# Reshaping a nanobody interface with Sphingomonas acylphosphatase

The target, acylphosphatase from Sphingomonas: MAAHRIIVTGKVQGVGYRNWTVTRARVLGITGYVRNSGKSVEVVVSGDDAEVEKMIQLLHEGPALARVDNVEIHAANDARLKGFTKRLGA

The starting nanobody, numbered sequentially rather than by an antibody scheme: EVQLVESGGGLVQAGGSLRLFCAASGFIFRFYPMAWLRQAPGKRREWVALIYLLGDTKYAKSVKDRFTISRDNAKNTVSLQMNSLKPEDTAIYFCAKLANSSPGSVSSWGQGTQVTVSS

Predicted complex (target, then binder):
Amino acid sequence: MAAHRIIVTGKVQGVGYRNWTVTRARVLGITGYVRNSGKSVEVVVSGDDAEVEKMIQLLHEGPALARVDNVEIHAANDARLKGFTKRLGA
Amino acid sequence: EVQLVESGGGLVQAGGSLRLFCAASGFIFRFYPMAWLRQAPGKRREWVALIYLLGDTKYAKSVKDRFTISRDNAKNTVSLQMNSLKPEDTAIYFCAKLANSSPGSVSSWGQGTQVTVSS
């Protein structure tokens, strides 16, 4: 099961992005995590292709208070993840 | 490296049709919104059509109901069907990858393909 690492830049910290991400991922049955990473938000997702595509489209939009400037998506092949959690930033 | 290669442009009479194609590589195609832009002589480049990950679309008012954008995630291609062409549709047409869901968020585009509509 392939995982994807997603880096979201813009006005994305302090705007509810991480909590919004957790809520959306859990509804979709997505496993992984979200955390602050420098000035960005890092999201790692794994799940069925259809649900992952829905999740990534949501991440391009973001919650109402966010301004998403860029979404970069990379393969992350080796993650075995349970649930979807908010993690401490780096 | 992101590569976007457009094809299918040419000379066509007003009222005619053309179909443009874009071959994409160097990124995970199915995870990005894609667009067609155009630039007419002496004008700024403008967005024409957008297609999102799940297939929903948006069109500029000037082309709505005449142009149809589509994507094939298995082949990593974006297409633009252009019907009822007018001389004012004459432009270089560019395939673009978007950075976010906004029409103005182009992160990469190709070299373009010329479409010329004669009266």

Every structure and binding outcome described here was computed, and none was measured.

## CDR2 and the target helix

The first design combined L53I and S101N, and the predicted call was enhanced binding. In CDR2, I53 kept the leucine's packing against target helix residues I56 and Q57 and its backbone hydrogen bond to Q57, while also reaching H60. In CDR3, N101 only grazed the helix, and binder F31 lost its backbone hydrogen bond to target H60. Isoleucine's branching may have fitted the helix better, although neither substitution was tested alone. This design became the template, the best so far and the base for further changes.

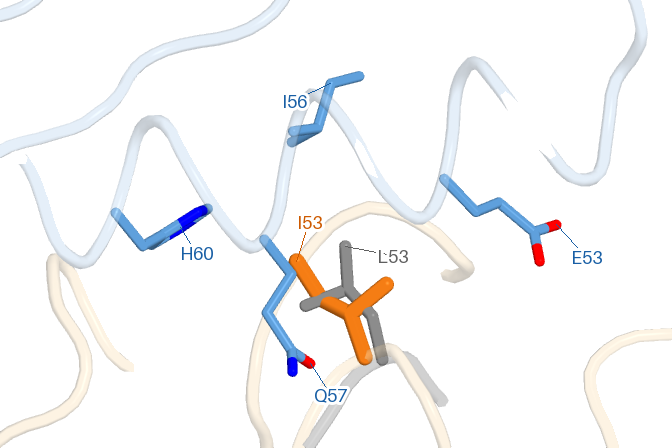
L53I beside target E53, I56, Q57 and H60, with the old side chain gray, the new one orange and target residues blue. In every panel, a dashed line is a polar contact in that particular model; the text goes by what most predictions agree on, which may be fewer bonds.

Carrying Y52K and D56I in CDR2, the binder was predicted to bind less well than the template. K52 formed a salt bridge with target E61, where the tyrosine had merely brushed Q57. Binder position 56 went from no stable contact to a glancing one with target Q57. Leaving a hydrophobic isoleucine with so little to pack against may have cost more than the salt bridge returned.

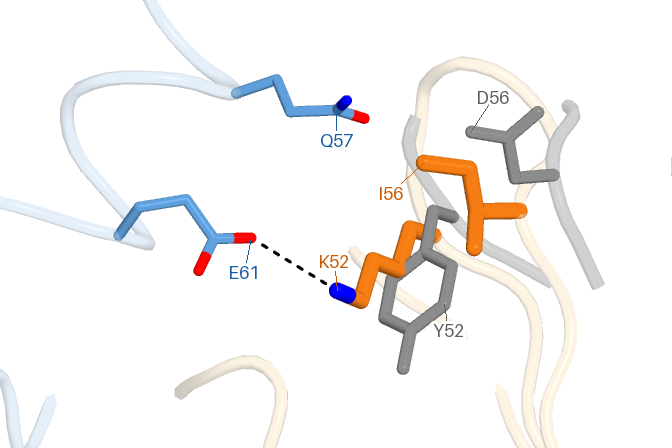
Y52K and D56I with target Q57 and E61.

The predicted outcome for I28L, Y52F, L54D and N101M, compared with the template, was a large loss. L28 in CDR1 and F52 kept the earlier contacts, and M101 gained packing on target Q57 and H60. In CDR2, however, D54 gave up the leucine's packing on target E53 and K54 and its backbone hydrogen bond to Q57. A short, negative side chain near the target's E53 was a plausible cause.

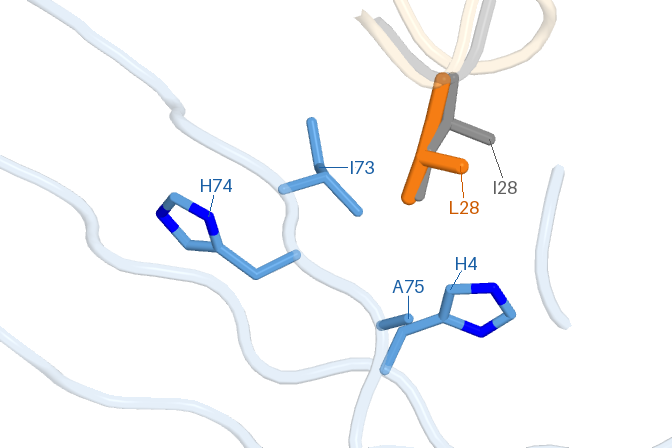
I28L with target H4, I73, H74 and A75.

In a word, the prediction for I53Y with A99M was worse, and by a wide margin. The binder could not be placed reliably, so its new contacts were unknown. In the template, I53 lay against the helix, while A99 in CDR3 rested on target N70 and paired backbone to backbone with V71. Either site may have lacked room for a larger side chain.

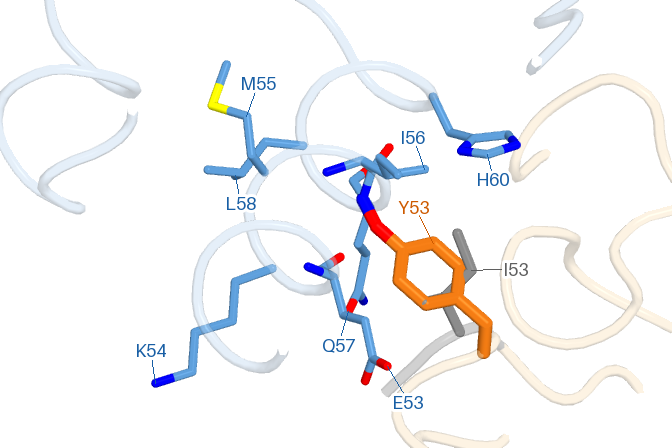
I53Y among target E53, K54, M55, I56, Q57, L58 and H60.

## CDR1 between helix and strands

Introduced into CDR1, F31Q and Y32F were a major setback for predicted binding. F31 had nestled among target H4, V52, E53, I56 and I73, and Y32 had hydrogen-bonded to the backbone of target I73. No dependable pose emerged, but glutamine would have put a polar group in a largely hydrophobic site, and phenylalanine lacked the tyrosine's bonding hydroxyl.

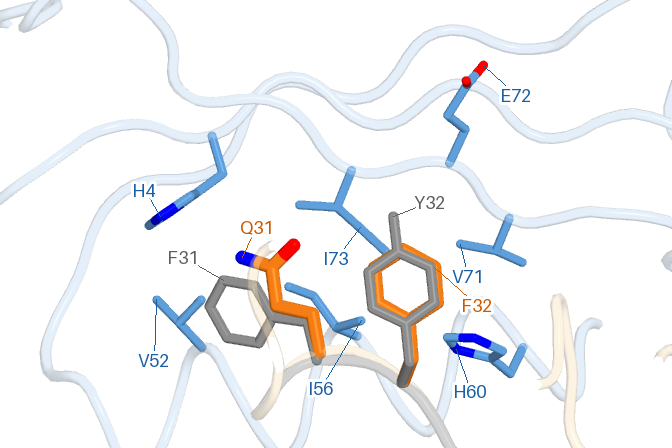
F31Q and Y32F laid onto the template's pose, with target H4, V52, I56, H60, V71, E72 and I73.

Next came R30S, F31Y, N100V and N101T, and the predicted call was sharply reduced binding. In the template, R30 in CDR1 formed salt bridges with target D49 and E53, and N100 in CDR3 hydrogen-bonded to the backbone of target V68 and D69. Serine could not supply that charge, nor valine that polar side chain, though the pose was too uncertain to confirm either explanation.

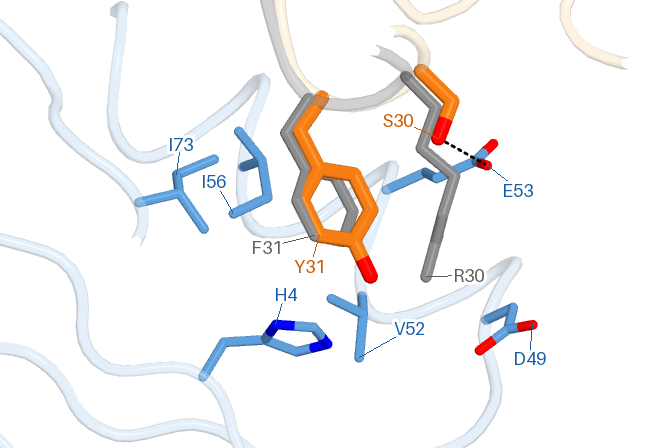
F31Y and R30S with target H4, D49, V52, E53, I56 and I73.

With F31R, I53L, L54I and N101V, the binder was severely impaired in modelled binding relative to the template. It had no trustworthy pose. Three substitutions fell on residues that had packed against the helix, and the most drastic, F31R, would have brought a charge up against the target's nonpolar V52, I56 and I73.

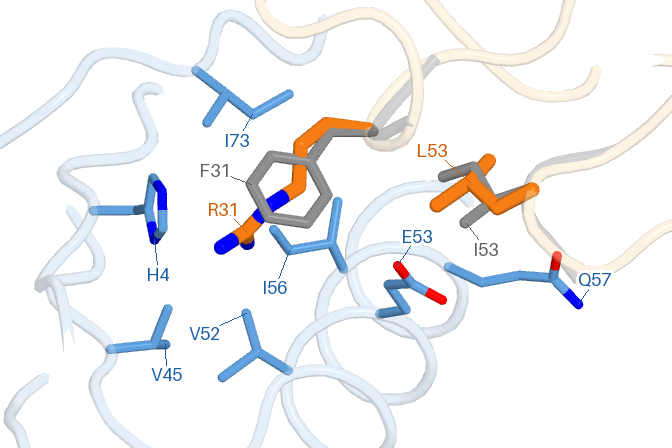
F31R and I53L laid onto the template's pose, with target H4, V45, V52, E53, I56, Q57 and I73.

Against the template, the computed outcome for R30K, F31Y and Y52F was a heavy loss. K30 kept the positive charge but only skimmed target D49 and E53, without the salt bridges. Y31 gained a hydrogen bond to target H4 and lost packing on V52, while binder F52 stayed peripheral. Even these conservative substitutions were costly together, perhaps because lysine lacked arginine's reach and forked tip, or because the added hydroxyl displaced the ring.

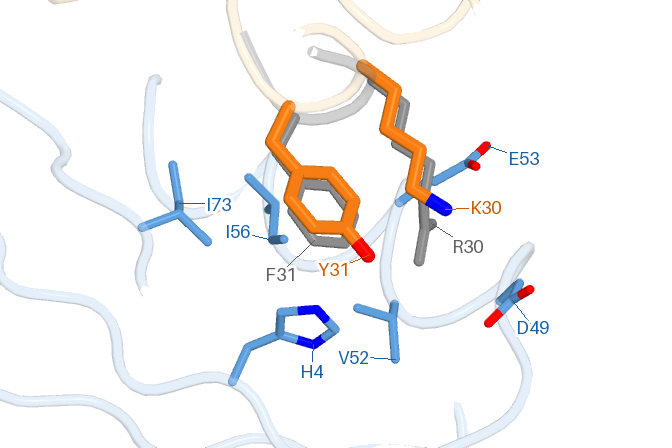
F31Y and R30K with target H4, D49, V52, E53, I56 and I73.

## Along the target strand and across to the helix

Summed up briefly, I28M, L54Y, A99L and N101Y were predicted to be much worse. I28 had packed on target strand residues I73 and H74, A99 on the same strand, and L54 on the helix. The replacements were all longer or bulkier, so crowding was possible, but without a credible pose the contacts offered no explanation.

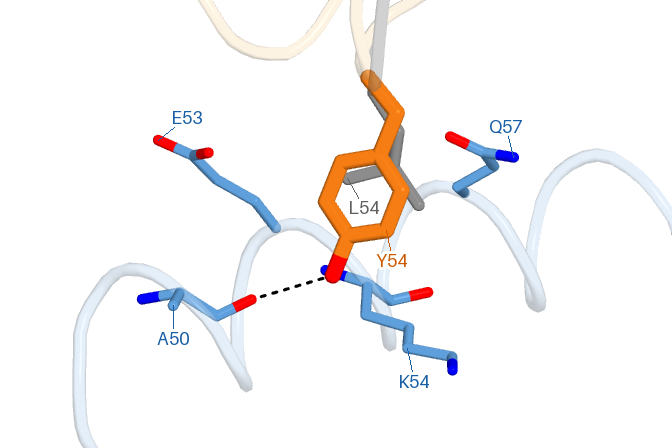
L54Y with target A50, E53, K54 and Q57.

Placed in the template, I28V, R30V, F31I and Y32N were a severe setback for expected binding. The complex could not be modelled with confidence. All four substitutions shrank CDR1 side chains, removing the charge that met target D49 and E53 and the rings that covered target I73. The loop probably could no longer span helix and strand.

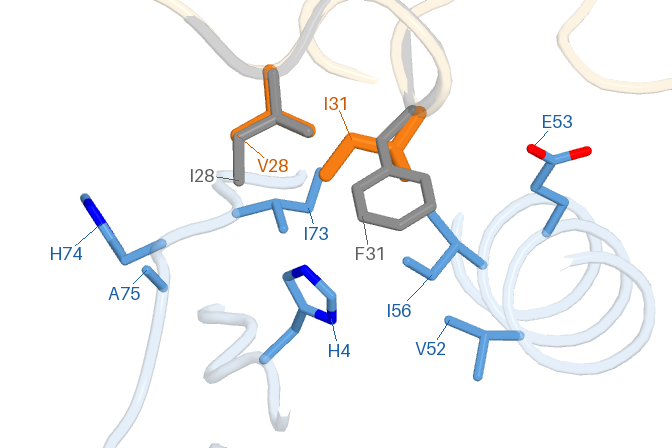
F31I and I28V laid onto the template's pose, with target H4, V52, E53, I56, I73, H74 and A75.

Another design took R30Y, F31Y, A99K and N100L, and the predicted call was greatly reduced binding. Its placement was again uncertain. Tyrosine could not reproduce R30's salt bridges, and leucine could not reproduce N100's hydrogen bonds to the target backbone. Lysine also added length and charge where the small A99 had approached the strand.

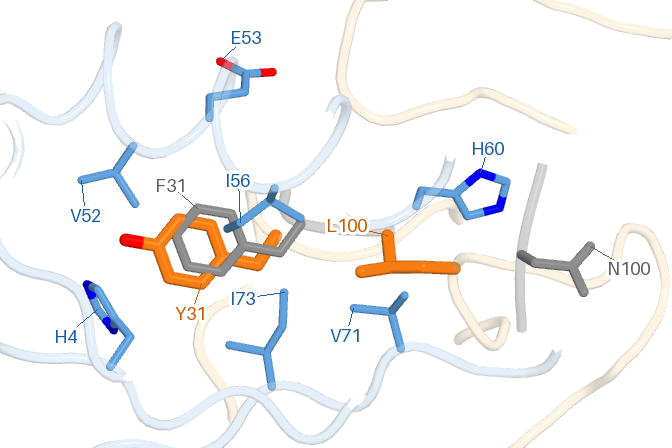
F31Y and N100L with target H4, V52, E53, I56, H60, V71 and I73.

Carrying I28L, P33L, Y52K and N100S, the binder was improved over the template in predicted binding. In CDR1, L28 still packed on target I73 and H74, and L33 on target H60. K52 now lay against target Q57, which also gained a hydrogen bond from the binder's unchanged D56. S100 still touched target D69 but lost the asparagine's hydrogen bonds.

Closer engagement of target Q57 may have outweighed that loss. Y52K had also been in the design with D56I, so the earlier decline may have come from removing the aspartate. All four substitutions were carried forward as the new template.

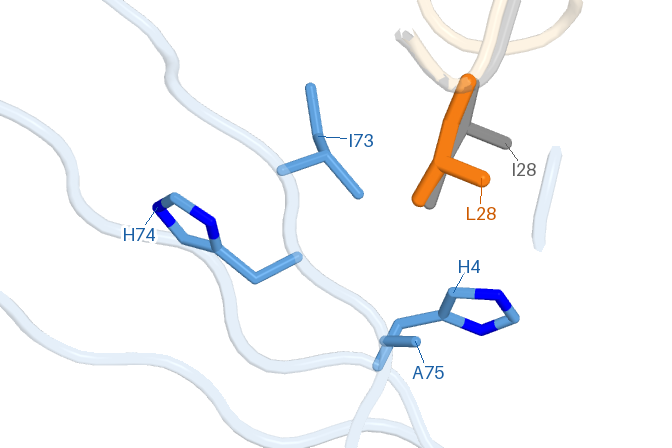
I28L beside target H4, I73, H74 and A75.

The modelled outcome for L28S and Y32M, set against this template, was a large loss. S28 kept target I73 but no longer reached H74. M32 lost the hydrogen bond to the target's I73 backbone and made only glancing contacts. Binder D56 also let go of target Q57, and a new hydrogen bond from S100 to the target's V68 backbone apparently did not compensate.

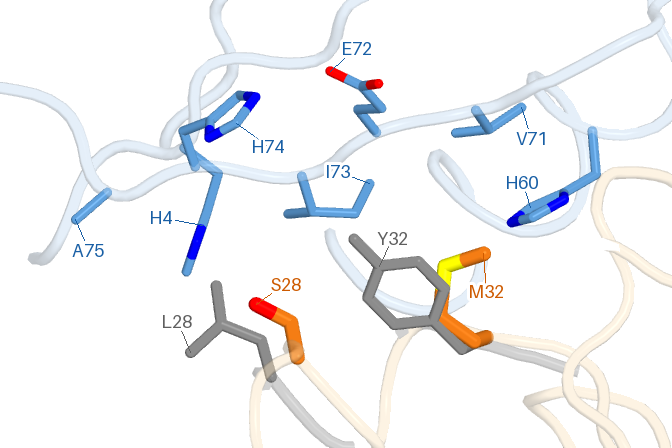
Y32M and L28S with target H4, H60, V71, E72, I73, H74 and A75.

## Around target Q57, H60 and E61

In short, the reversions L33P and K52Y were predicted to be far worse. P33 still packed on target H60, but Y52 scarcely met Q57. Binder L54 and D56 lost their hydrogen bonds to target Q57, and I53 lost its packing on target E53. This suggested that L33, K52 or both helped seat CDR2 on the helix.

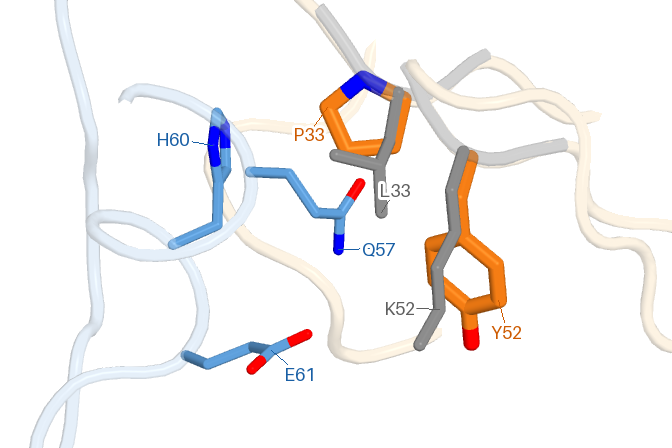
L33P and K52Y with target Q57, H60 and E61.

Introduced together, L54Y, A99P, S100K and N101L were a serious setback for computed binding. No reliable pose was found. Proline, having no backbone NH, could have broken the pairing between binder position 99 and target V71. L54Y had also appeared in an earlier steep loss, but it was never tested separately.

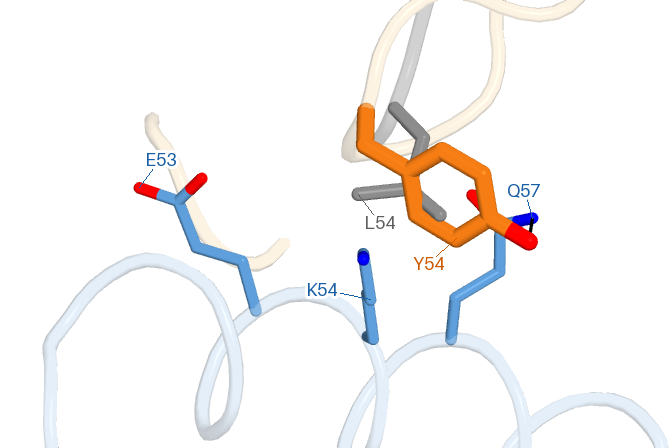
L54Y with target E53, K54 and Q57.

For Y32S, L33P, K52Y and I53L, the predicted call was much weaker binding. S32 made no lasting contact where tyrosine had held target I73, and Y52 only brushed target Q57. P33 and L53 stayed on the helix, and S100 gained a hold on target V68. Elsewhere, binder L28, R30 and D56 lost their links to target H74, D49 and Q57, respectively, suggesting that the disturbance had spread across the interface.

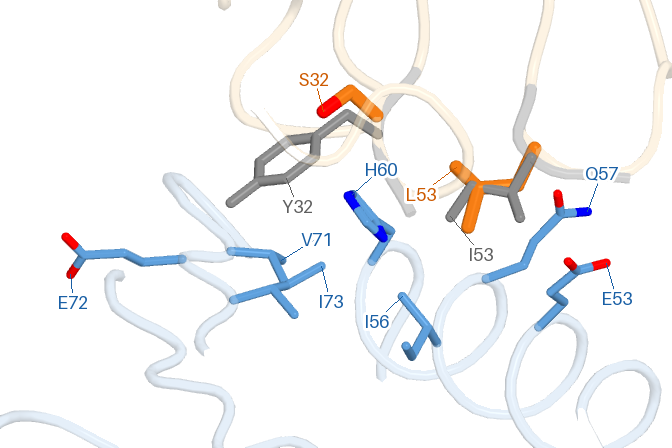
I53L and Y32S with target E53, I56, Q57, H60, V71, E72 and I73.

Carrying L33Y, K58E and S102G, the binder was predicted to bind better than the template. Where leucine had packed only on target H60, Y33 spread across Q57, H60 and E61 and hydrogen-bonded to E61. The backbones of binder F31 and S100 gained hydrogen bonds to target H60, and S100 also bonded to the target's V68 backbone.

Binder positions 58 in CDR2 and 102 in CDR3 made no stable contact before or after. Tyrosine's broad ring and polar tip were therefore the likeliest explanation, though indirect help from the other two substitutions remained possible. All three were kept.

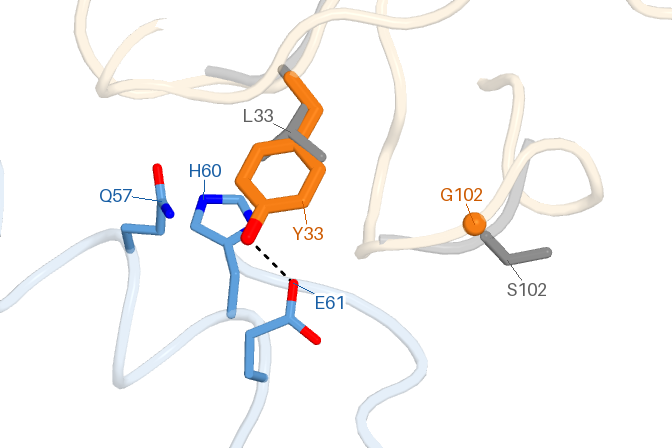
L33Y and S102G with target Q57, H60 and E61.

## The whole interface

That design was the best overall, with a confidently modelled interface and far better predicted binding than the starting nanobody. It carried I28L, P33Y, Y52K, L53I, K58E, N100S, S101N and S102G. In its modelled complex, K52 formed a salt bridge with target E61, while N101 packed on that glutamate and hydrogen-bonded to the target's H60 backbone.

Its sequence: EVQLVESGGGLVQAGGSLRLFCAASGFLFRFYYMAWLRQAPGKRREWVALIKILGDTEYAKSVKDRFTISRDNAKNTVSLQMNSLKPEDTAIYFCAKLASNGPGSVSSWGQGTQVTVSS

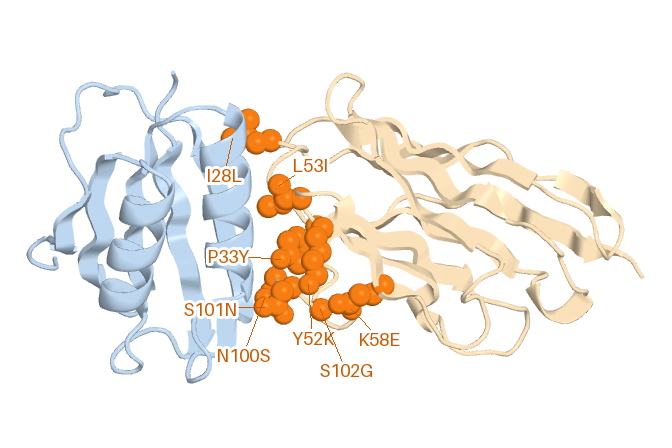
The final complex, with the target pale blue, the binder pale orange and side chains that differ from the start as orange spheres.

Because substitutions always came in groups, the preferences at single positions remained inferences. In CDR1, the predictions favored an aliphatic residue at 28 against target I73 and H74, arginine at 30 for the target's acidic D49 and E53, and phenylalanine at 31 in the hydrophobic site between helix and strands. They favored tyrosines at 32 and 33, where rings could pack while hydroxyls reached the target's I73 backbone and E61.

In CDR2, they favored surrounding target Q57, with lysine at 52, branched aliphatic residues at 53 and 54, and aspartate at 56. In CDR3, they favored alanine at 99, its backbone free to pair with target V71, followed by small polar residues at 100 and 101.

The predictions disfavored designs that replaced binder R30, F31 or Y32, even with close relatives, as well as those with tyrosine at 53 or 54, an acid at 54, isoleucine at 56, or a long side chain or proline at 99. The favored binder kept its anchors at 30 to 32 and 99 intact and added packing and hydrogen bonds around target Q57, H60 and E61.